An antibody Fv against the ribosomal protein bS16: side chains at the interface

The antibody covered a face of bS16, a protein of the small ribosomal subunit, built mainly from helices and edged by loops. This face mixed greasy patches with glutamines and many positively charged side chains. Every structure and outcome described here was computed by a prediction model, and none has been tested at the bench. Residues were numbered sequentially along each chain, so the numbers may differ from standard antibody schemes. HC marks the heavy chain and LC the light chain.

Target, bS16: MIKLRLKRYGKKREASYRIVAMTSLSRREGRPLEELGFYNPRTDETRLDVPAIVRRLQQGAQPTRTVRNILQKANVFEQLKSRSNAEPNSSESEPEPVS

Starting Fv, heavy and light chains: VH: QVQLVQSGAEVKKPGASVKVSCKASGYTFTEYAISWVRQAPGQGLEWMGVIRDGDSTSYAQKLQGRVTMTTDTSTSTAYMELRSLRSDDTAVYYCARLFVMAFEVWGQGTTVTVSS VL: DIQMTQSPSSLSASVGDRVTITCRASEDTDKVLSWYQQKPGKAPKLLIYADDKLETGVPSRFSGSGSGTDFTLTISSLQPEDFATYYCQQYSDGSTFGQGTKLEIK

In the starting model, the heavy chain lay over target L57, Q58, Q59 and G60 and reached F77, L80 and K81. HC A33 paired backbone to backbone with target Q58, and HC F99 and V100 covered the greasy patch. The light chain sat over target Q62, T64, R65 and R68, where LC D28 formed a salt bridge with target R65. LC E55 and HC E104 both formed salt bridges with target K81. Each design below was compared with the running best, which at first was this starting Fv.

The first design carried LC Y91S, in CDR-L3, and its predicted binding was improved, so the swap was kept. Y91 had packed against target Q62, while S91 hardly met it. Elsewhere, LC D30 gained a salt bridge with target R68, and LC K53 moved from target E78 to Q72 and F77. The smaller serine may have relieved crowding, though these distant changes could also have contributed.

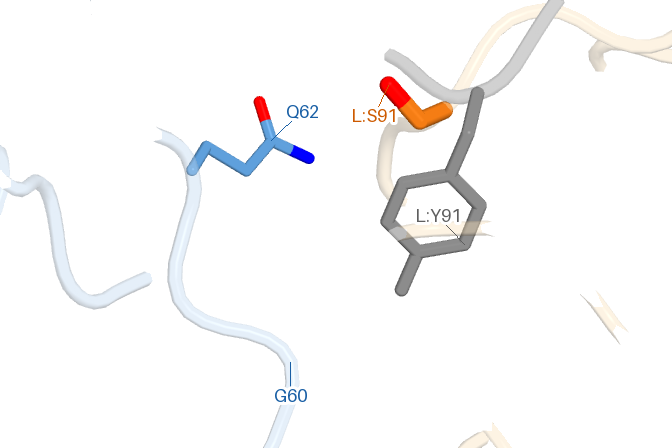
Close-up of LC Y91S with target G60 and Q62; the old side chain is gray, the new one orange and the target's residues blue. These views use one predicted model apiece and draw its polar contacts as dashes; some don't hold up in repeat predictions, and the text doesn't count them.

HC F99L, in CDR-H3, came next and came out ahead in the prediction; it joined the running best. F99 had packed on target L80, whereas L99 touched L57, Q58 and L80. A compact, greasy leucine plausibly suited this patch better than a bulky ring. The whole pose shifted as well, so the gain cannot be pinned on these contacts alone.

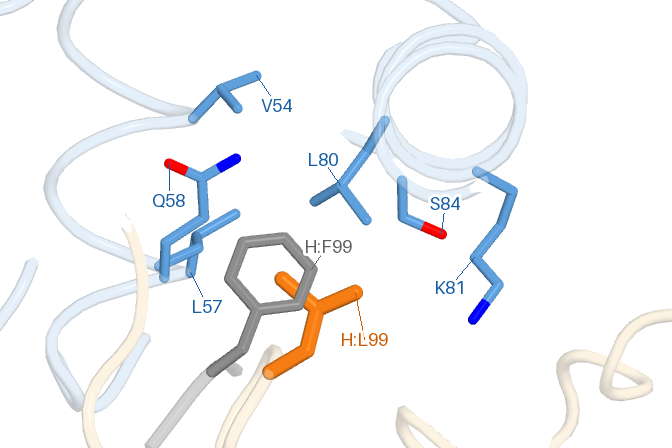
Close-up of HC F99L with target V54, L57, Q58, L80, K81 and S84.

With LC Y49H, a framework swap, predicted binding was greatly reduced, and the running best stood. Y49 had lain against target F77 and K81. H49 lost F77 and kept only a marginal touch on K81. Histidine is smaller and more polar than tyrosine, which probably made it a weaker partner for the greasy F77.

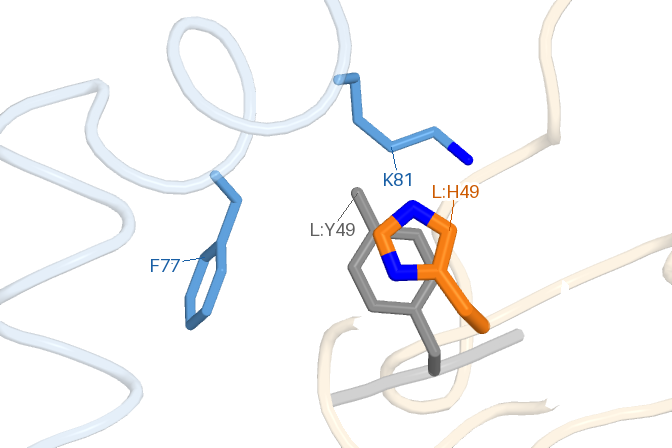
Close-up of LC Y49H with target F77 and K81.

LC D28W, in CDR-L1, was a poorer predicted binder than the running best and was not kept. D28 had formed a salt bridge with target R65, but W28 found no lasting contact on the target. LC D30 also lost its side-chain bonds to R65. The likely cost was the negative charge, which tryptophan cannot supply to an arginine.

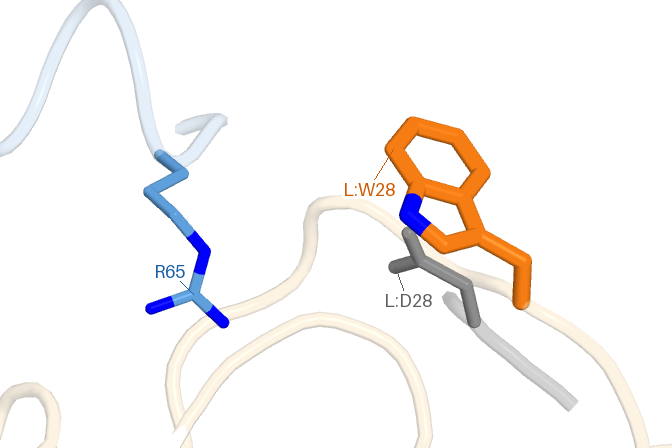
Close-up of LC D28W with target R65.

The design with LC S92R, in CDR-L3, fell far behind in the prediction and was dropped. S92 had only grazed target Q62. With R92 the model no longer placed the antibody reliably, so no new contacts could be read. A long, positively charged side chain may have been unwelcome on a surface already rich in arginine and lysine.

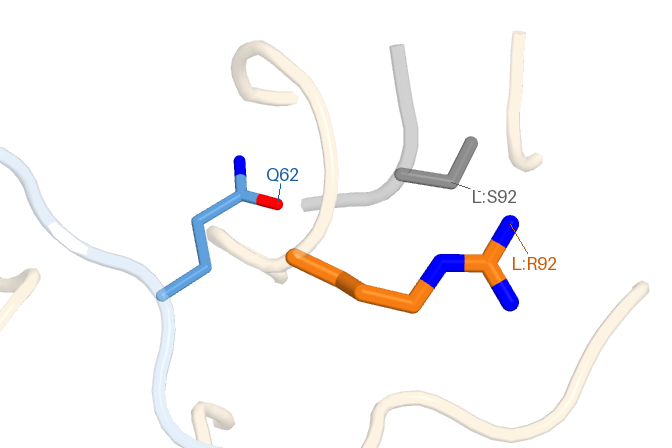
Close-up of LC S92R, the variant laid onto the earlier design's pose, with target Q62.

Two CDR-H1 swaps, HC T28N and HC E31Q, were then made together, and predicted binding was essentially unchanged; neither was carried forward. T28 had no steady partner on the target, and N28 only brushed P88. At position 31 the backbone hydrogen bond to target Q59 survived the swap. Since that bond came from the backbone, losing the glutamate's charge may have mattered little.

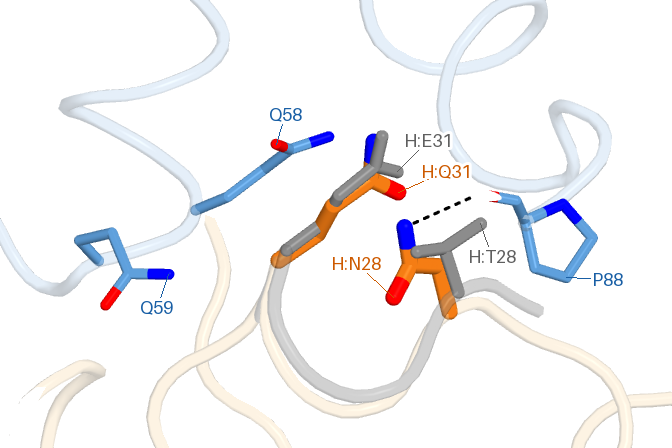
Close-up of HC E31Q and HC T28N with target Q58, Q59 and P88.

HC A33Y, also in CDR-H1, was a far poorer predicted binder, and the running best stayed in place. A33 had paired backbone to backbone with target Q58 and rested on Q59. With Y33 the predicted placement became unreliable. The simplest inference is one of size: a large ring had to fit where a methyl group had sat close against the target.

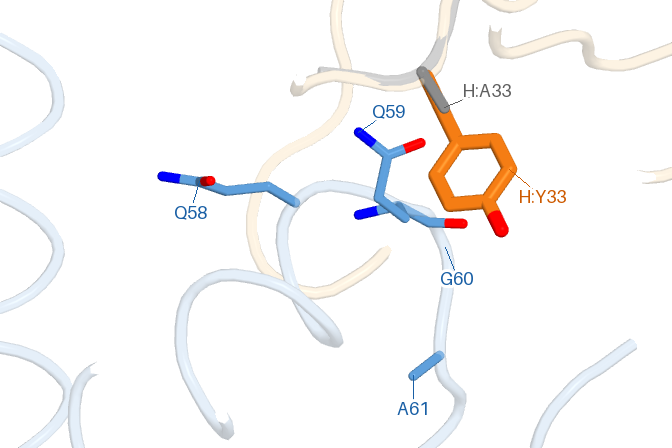
Close-up of HC A33Y, the variant laid onto the earlier design's pose, with target Q58, Q59, G60 and A61.

HC Y32F removed a single hydroxyl in CDR-H1, and the prediction put it level with the running best, which was retained. Y32 had both hydrogen-bonded to and packed on target Q58. F32 gave up the hydrogen bond but kept the packing and added S84. The aromatic ring therefore seemed to do most of the useful work here.

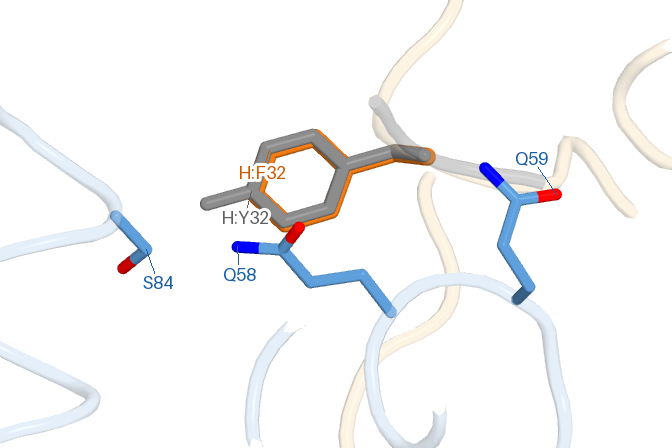
Close-up of HC Y32F with target Q58, Q59 and S84.

The next design paired HC T28H, in CDR-H1, with LC K53L, in CDR-L2, and it came out ahead in the prediction; both swaps entered the running best. Position 28 had no steady target contact before or after. K53 had touched target F77 and formed a salt bridge with E78, while L53 gave up that bridge and lay on Q72 and F77. Leucine is a natural greasy partner for F77, but with two swaps made at once, the gain could not be assigned to either.

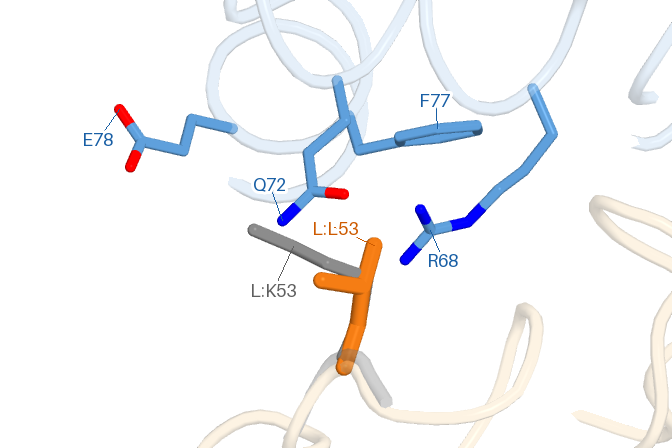
Close-up of LC K53L with target R68, Q72, F77 and E78.

When LC D52W was placed in CDR-L2, predicted binding was reduced, and the swap was discarded. D52 had formed a salt bridge with target R68, whereas W52 only skimmed N69 and Q72. LC D51 took over a salt bridge with R68, but the backbone hydrogen bond from LC A50 to R68 disappeared. The loss of an acid facing an arginine offers a reasonable explanation, and the neighbouring acid did not make up for it.

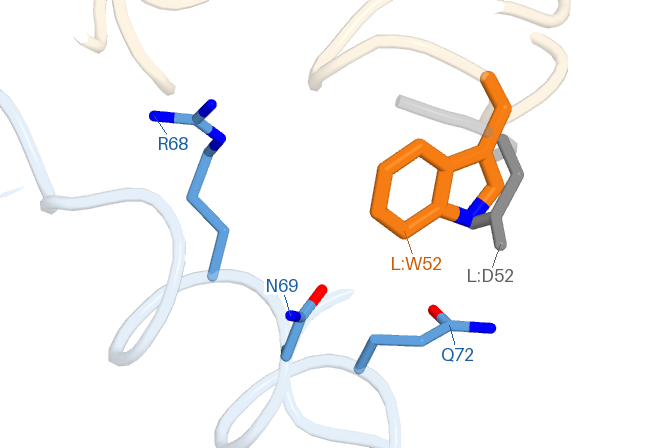
Close-up of LC D52W with target R68, N69 and Q72.

HC E31T and HC V100A, in CDR-H1 and CDR-H3, were tried together and made a poorer predicted binder, so the running best did not change. T31 kept the backbone hydrogen bond to target Q59 and gained packing on Q58. A100 kept its backbone pairing with target L57 but lost V100's side-chain packing on L57 and F77. That lost greasy contact may account for the drop, although the pairing of swaps leaves it unproven.

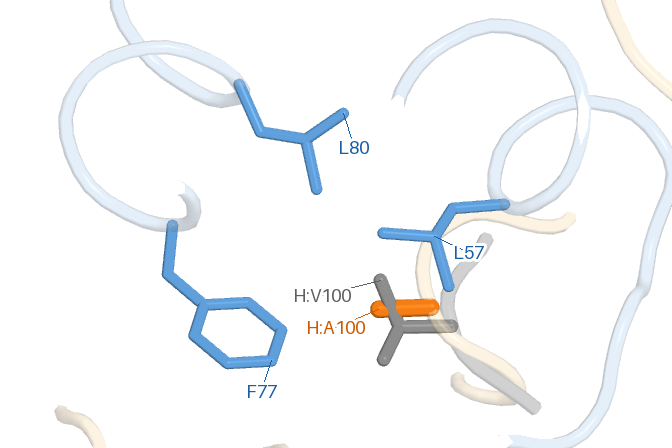
Close-up of HC V100A with target L57, F77 and L80.

HC H28T returned position 28 to threonine, with LC L53 left in place, and predicted binding was about the same. The running best therefore kept H28. Neither residue held a steady contact with the target, which fits the flat result. It also suggests that most of the earlier paired gain came from LC K53L.

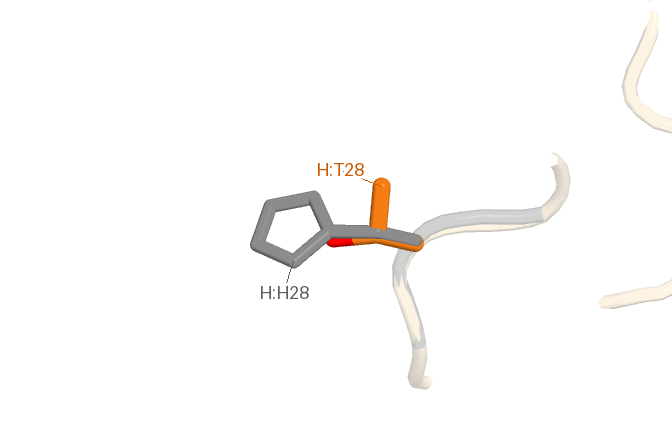
Close-up of HC H28T, the old binder laid onto the new pose, with no target residue close enough to be drawn.

HC S58V, in CDR-H2, and HC V100W, in CDR-H3, were combined in a design that fell far behind in the prediction and was rejected. S58 had only grazed target M1, and V58 had no steady contact. W100 kept the backbone pairing with L57 and spread over P63, R68, L71, F77 and L80 as well. The contacts alone do not explain so large a drop; tryptophan's bulk may have strained the fit, but S58V could also have contributed.

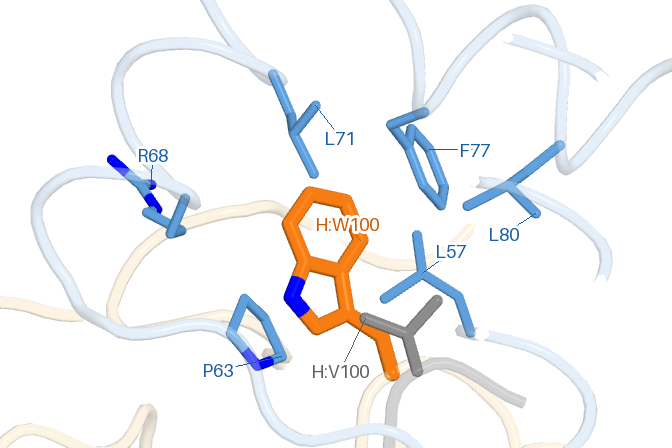
Close-up of HC V100W with target L57, P63, R68, L71, F77 and L80.

LC D28A revisited CDR-L1 with a much smaller side chain, and it too was a poorer predicted binder; D28 was retained. A28 could not form the salt bridge with target R65. The backbone of LC T29 and the side chain of LC F71 both gained contacts with R65, yet these did not compensate. Because alanine and tryptophan both came out behind, the missing charge is a likelier cause than size.

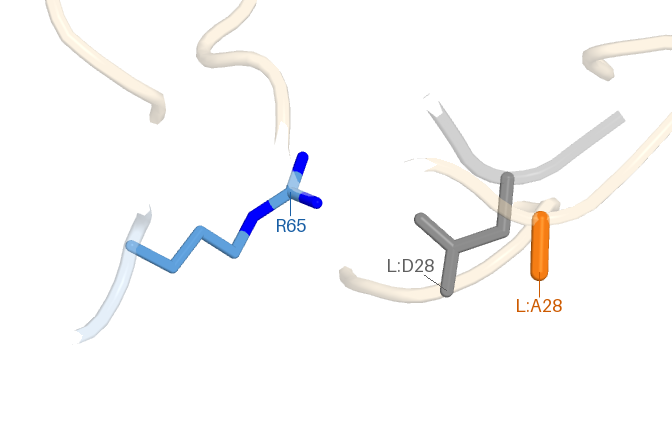
Close-up of LC D28A with target R65.

LC S92Y, in CDR-L3, left predicted binding unchanged, and the running best kept its serine. In this pose the backbone of S92 had hydrogen-bonded to target Q62, and Y92 had no steady contact. The bond therefore seemed to carry little weight. An uncharged ring was tolerated where arginine had not been, which points towards charge rather than bulk alone.

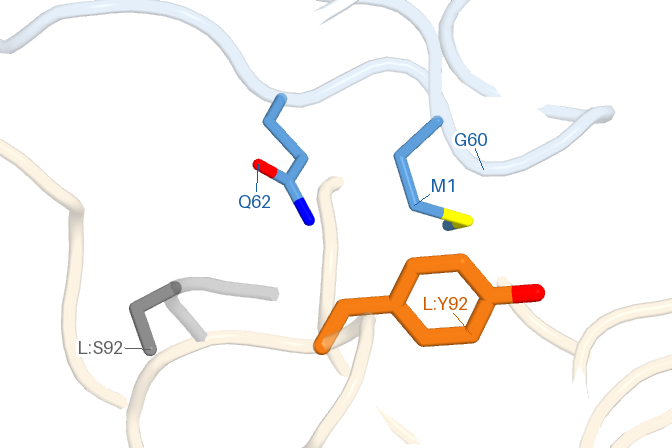
Close-up of LC S92Y, the old binder laid onto the new pose, with target M1, G60 and Q62.

HC T30S, a small trim in CDR-H1, matched the running best in the prediction and was not adopted. Both residues made the same backbone hydrogen bond to target Q59. The methyl group that threonine has and serine lacks evidently added little, as might be expected when the backbone supplies the contact.

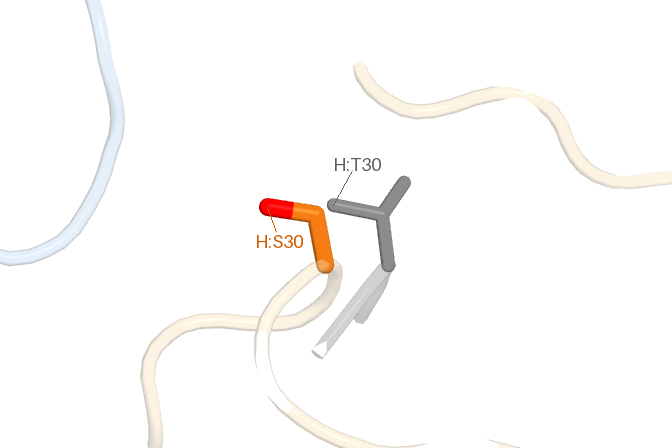
Close-up of HC T30S, with no target residue close enough to be drawn.

LC D52Y put a different ring at the CDR-L2 position, and predicted binding was reduced, leaving D52 in the running best. Y52 hydrogen-bonded to and packed on target Q72 but lost the salt bridge with R68. LC D30 and D51 each formed a salt bridge with R68 instead, while the backbone bonds from LC A50 and S92 were lost. As with tryptophan, new contacts did not repay the loss of the acid.

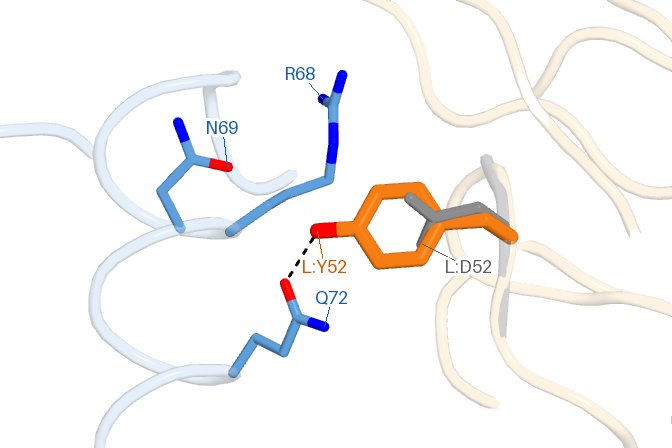
Close-up of LC D52Y with target R68, N69 and Q72.

LC A50W, in CDR-L2, was a far poorer predicted binder and was set aside. A50 had offered a backbone hydrogen bond to target R68. W50 packed on P63, R68, L71 and F77, but that backbone bond and the D52 salt bridge with R68 were both lost. A side chain this large probably displaced better-placed neighbours.

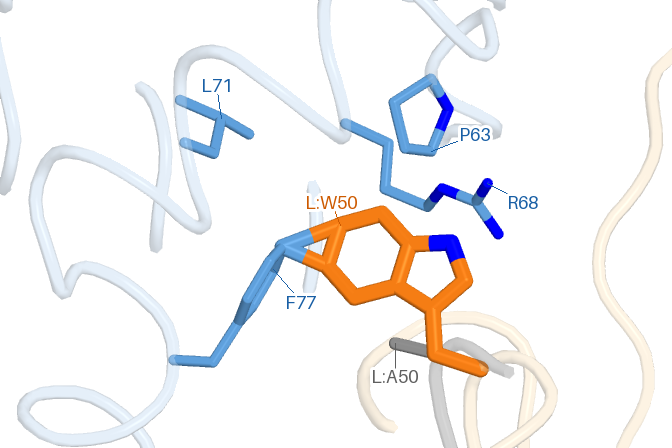
Close-up of LC A50W with target P63, R68, L71 and F77.

The overall best was therefore the design carrying HC T28H, HC F99L, LC K53L and LC Y91S, which was a far better predicted binder than the starting Fv.

Final Fv, heavy and light chains: VH: QVQLVQSGAEVKKPGASVKVSCKASGYHFTEYAISWVRQAPGQGLEWMGVIRDGDSTSYAQKLQGRVTMTTDTSTSTAYMELRSLRSDDTAVYYCARLLVMAFEVWGQGTTVTVSS VL: DIQMTQSPSSLSASVGDRVTITCRASEDTDKVLSWYQQKPGKAPKLLIYADDLLETGVPSRFSGSGSGTDFTLTISSLQPEDFATYYCQQSSDGSTFGQGTKLEIK

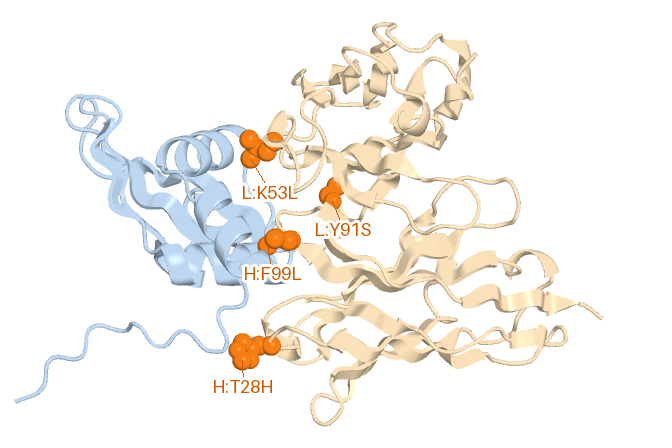
The whole final complex, with the target in pale blue, the binder in pale orange and the side chains that differ from the start as orange spheres.

Taken together, the predictions favored a binder that met the greasy patch around target L57, F77 and L80 with side chains of moderate size. Leucine did better than phenylalanine at HC 99. Leucine also appeared to suit LC 53, a reading supported by the neutral return of HC 28 to threonine. At HC 100 valine outlasted both alanine and tryptophan, though each came with a second swap, so that lesson is less secure. LC 49 called for tyrosine rather than histidine.

Around target R65 and R68, the predictions favored acids. Aspartate at LC 28 and LC 52 outdid every replacement tried, even when neighbours formed new bonds to the same arginines. Added positive charge looked risky here, as arginine at LC 92 suggested, while serine and tyrosine were equally acceptable there.

Space was tight at HC 33 and LC 50, where alanine was favored and a large ring was costly. At LC 91, serine was preferred to tyrosine. The rest of CDR-H1 was more forgiving: HC 28 and HC 30 tolerated small changes, HC 32 needed its ring more than its hydroxyl, and HC 31 contacted target Q59 through its backbone. The broader caution is that more contacts did not mean better predicted binding: the tryptophans at HC 100 and LC 50 touched more of the target, yet their designs fell far behind.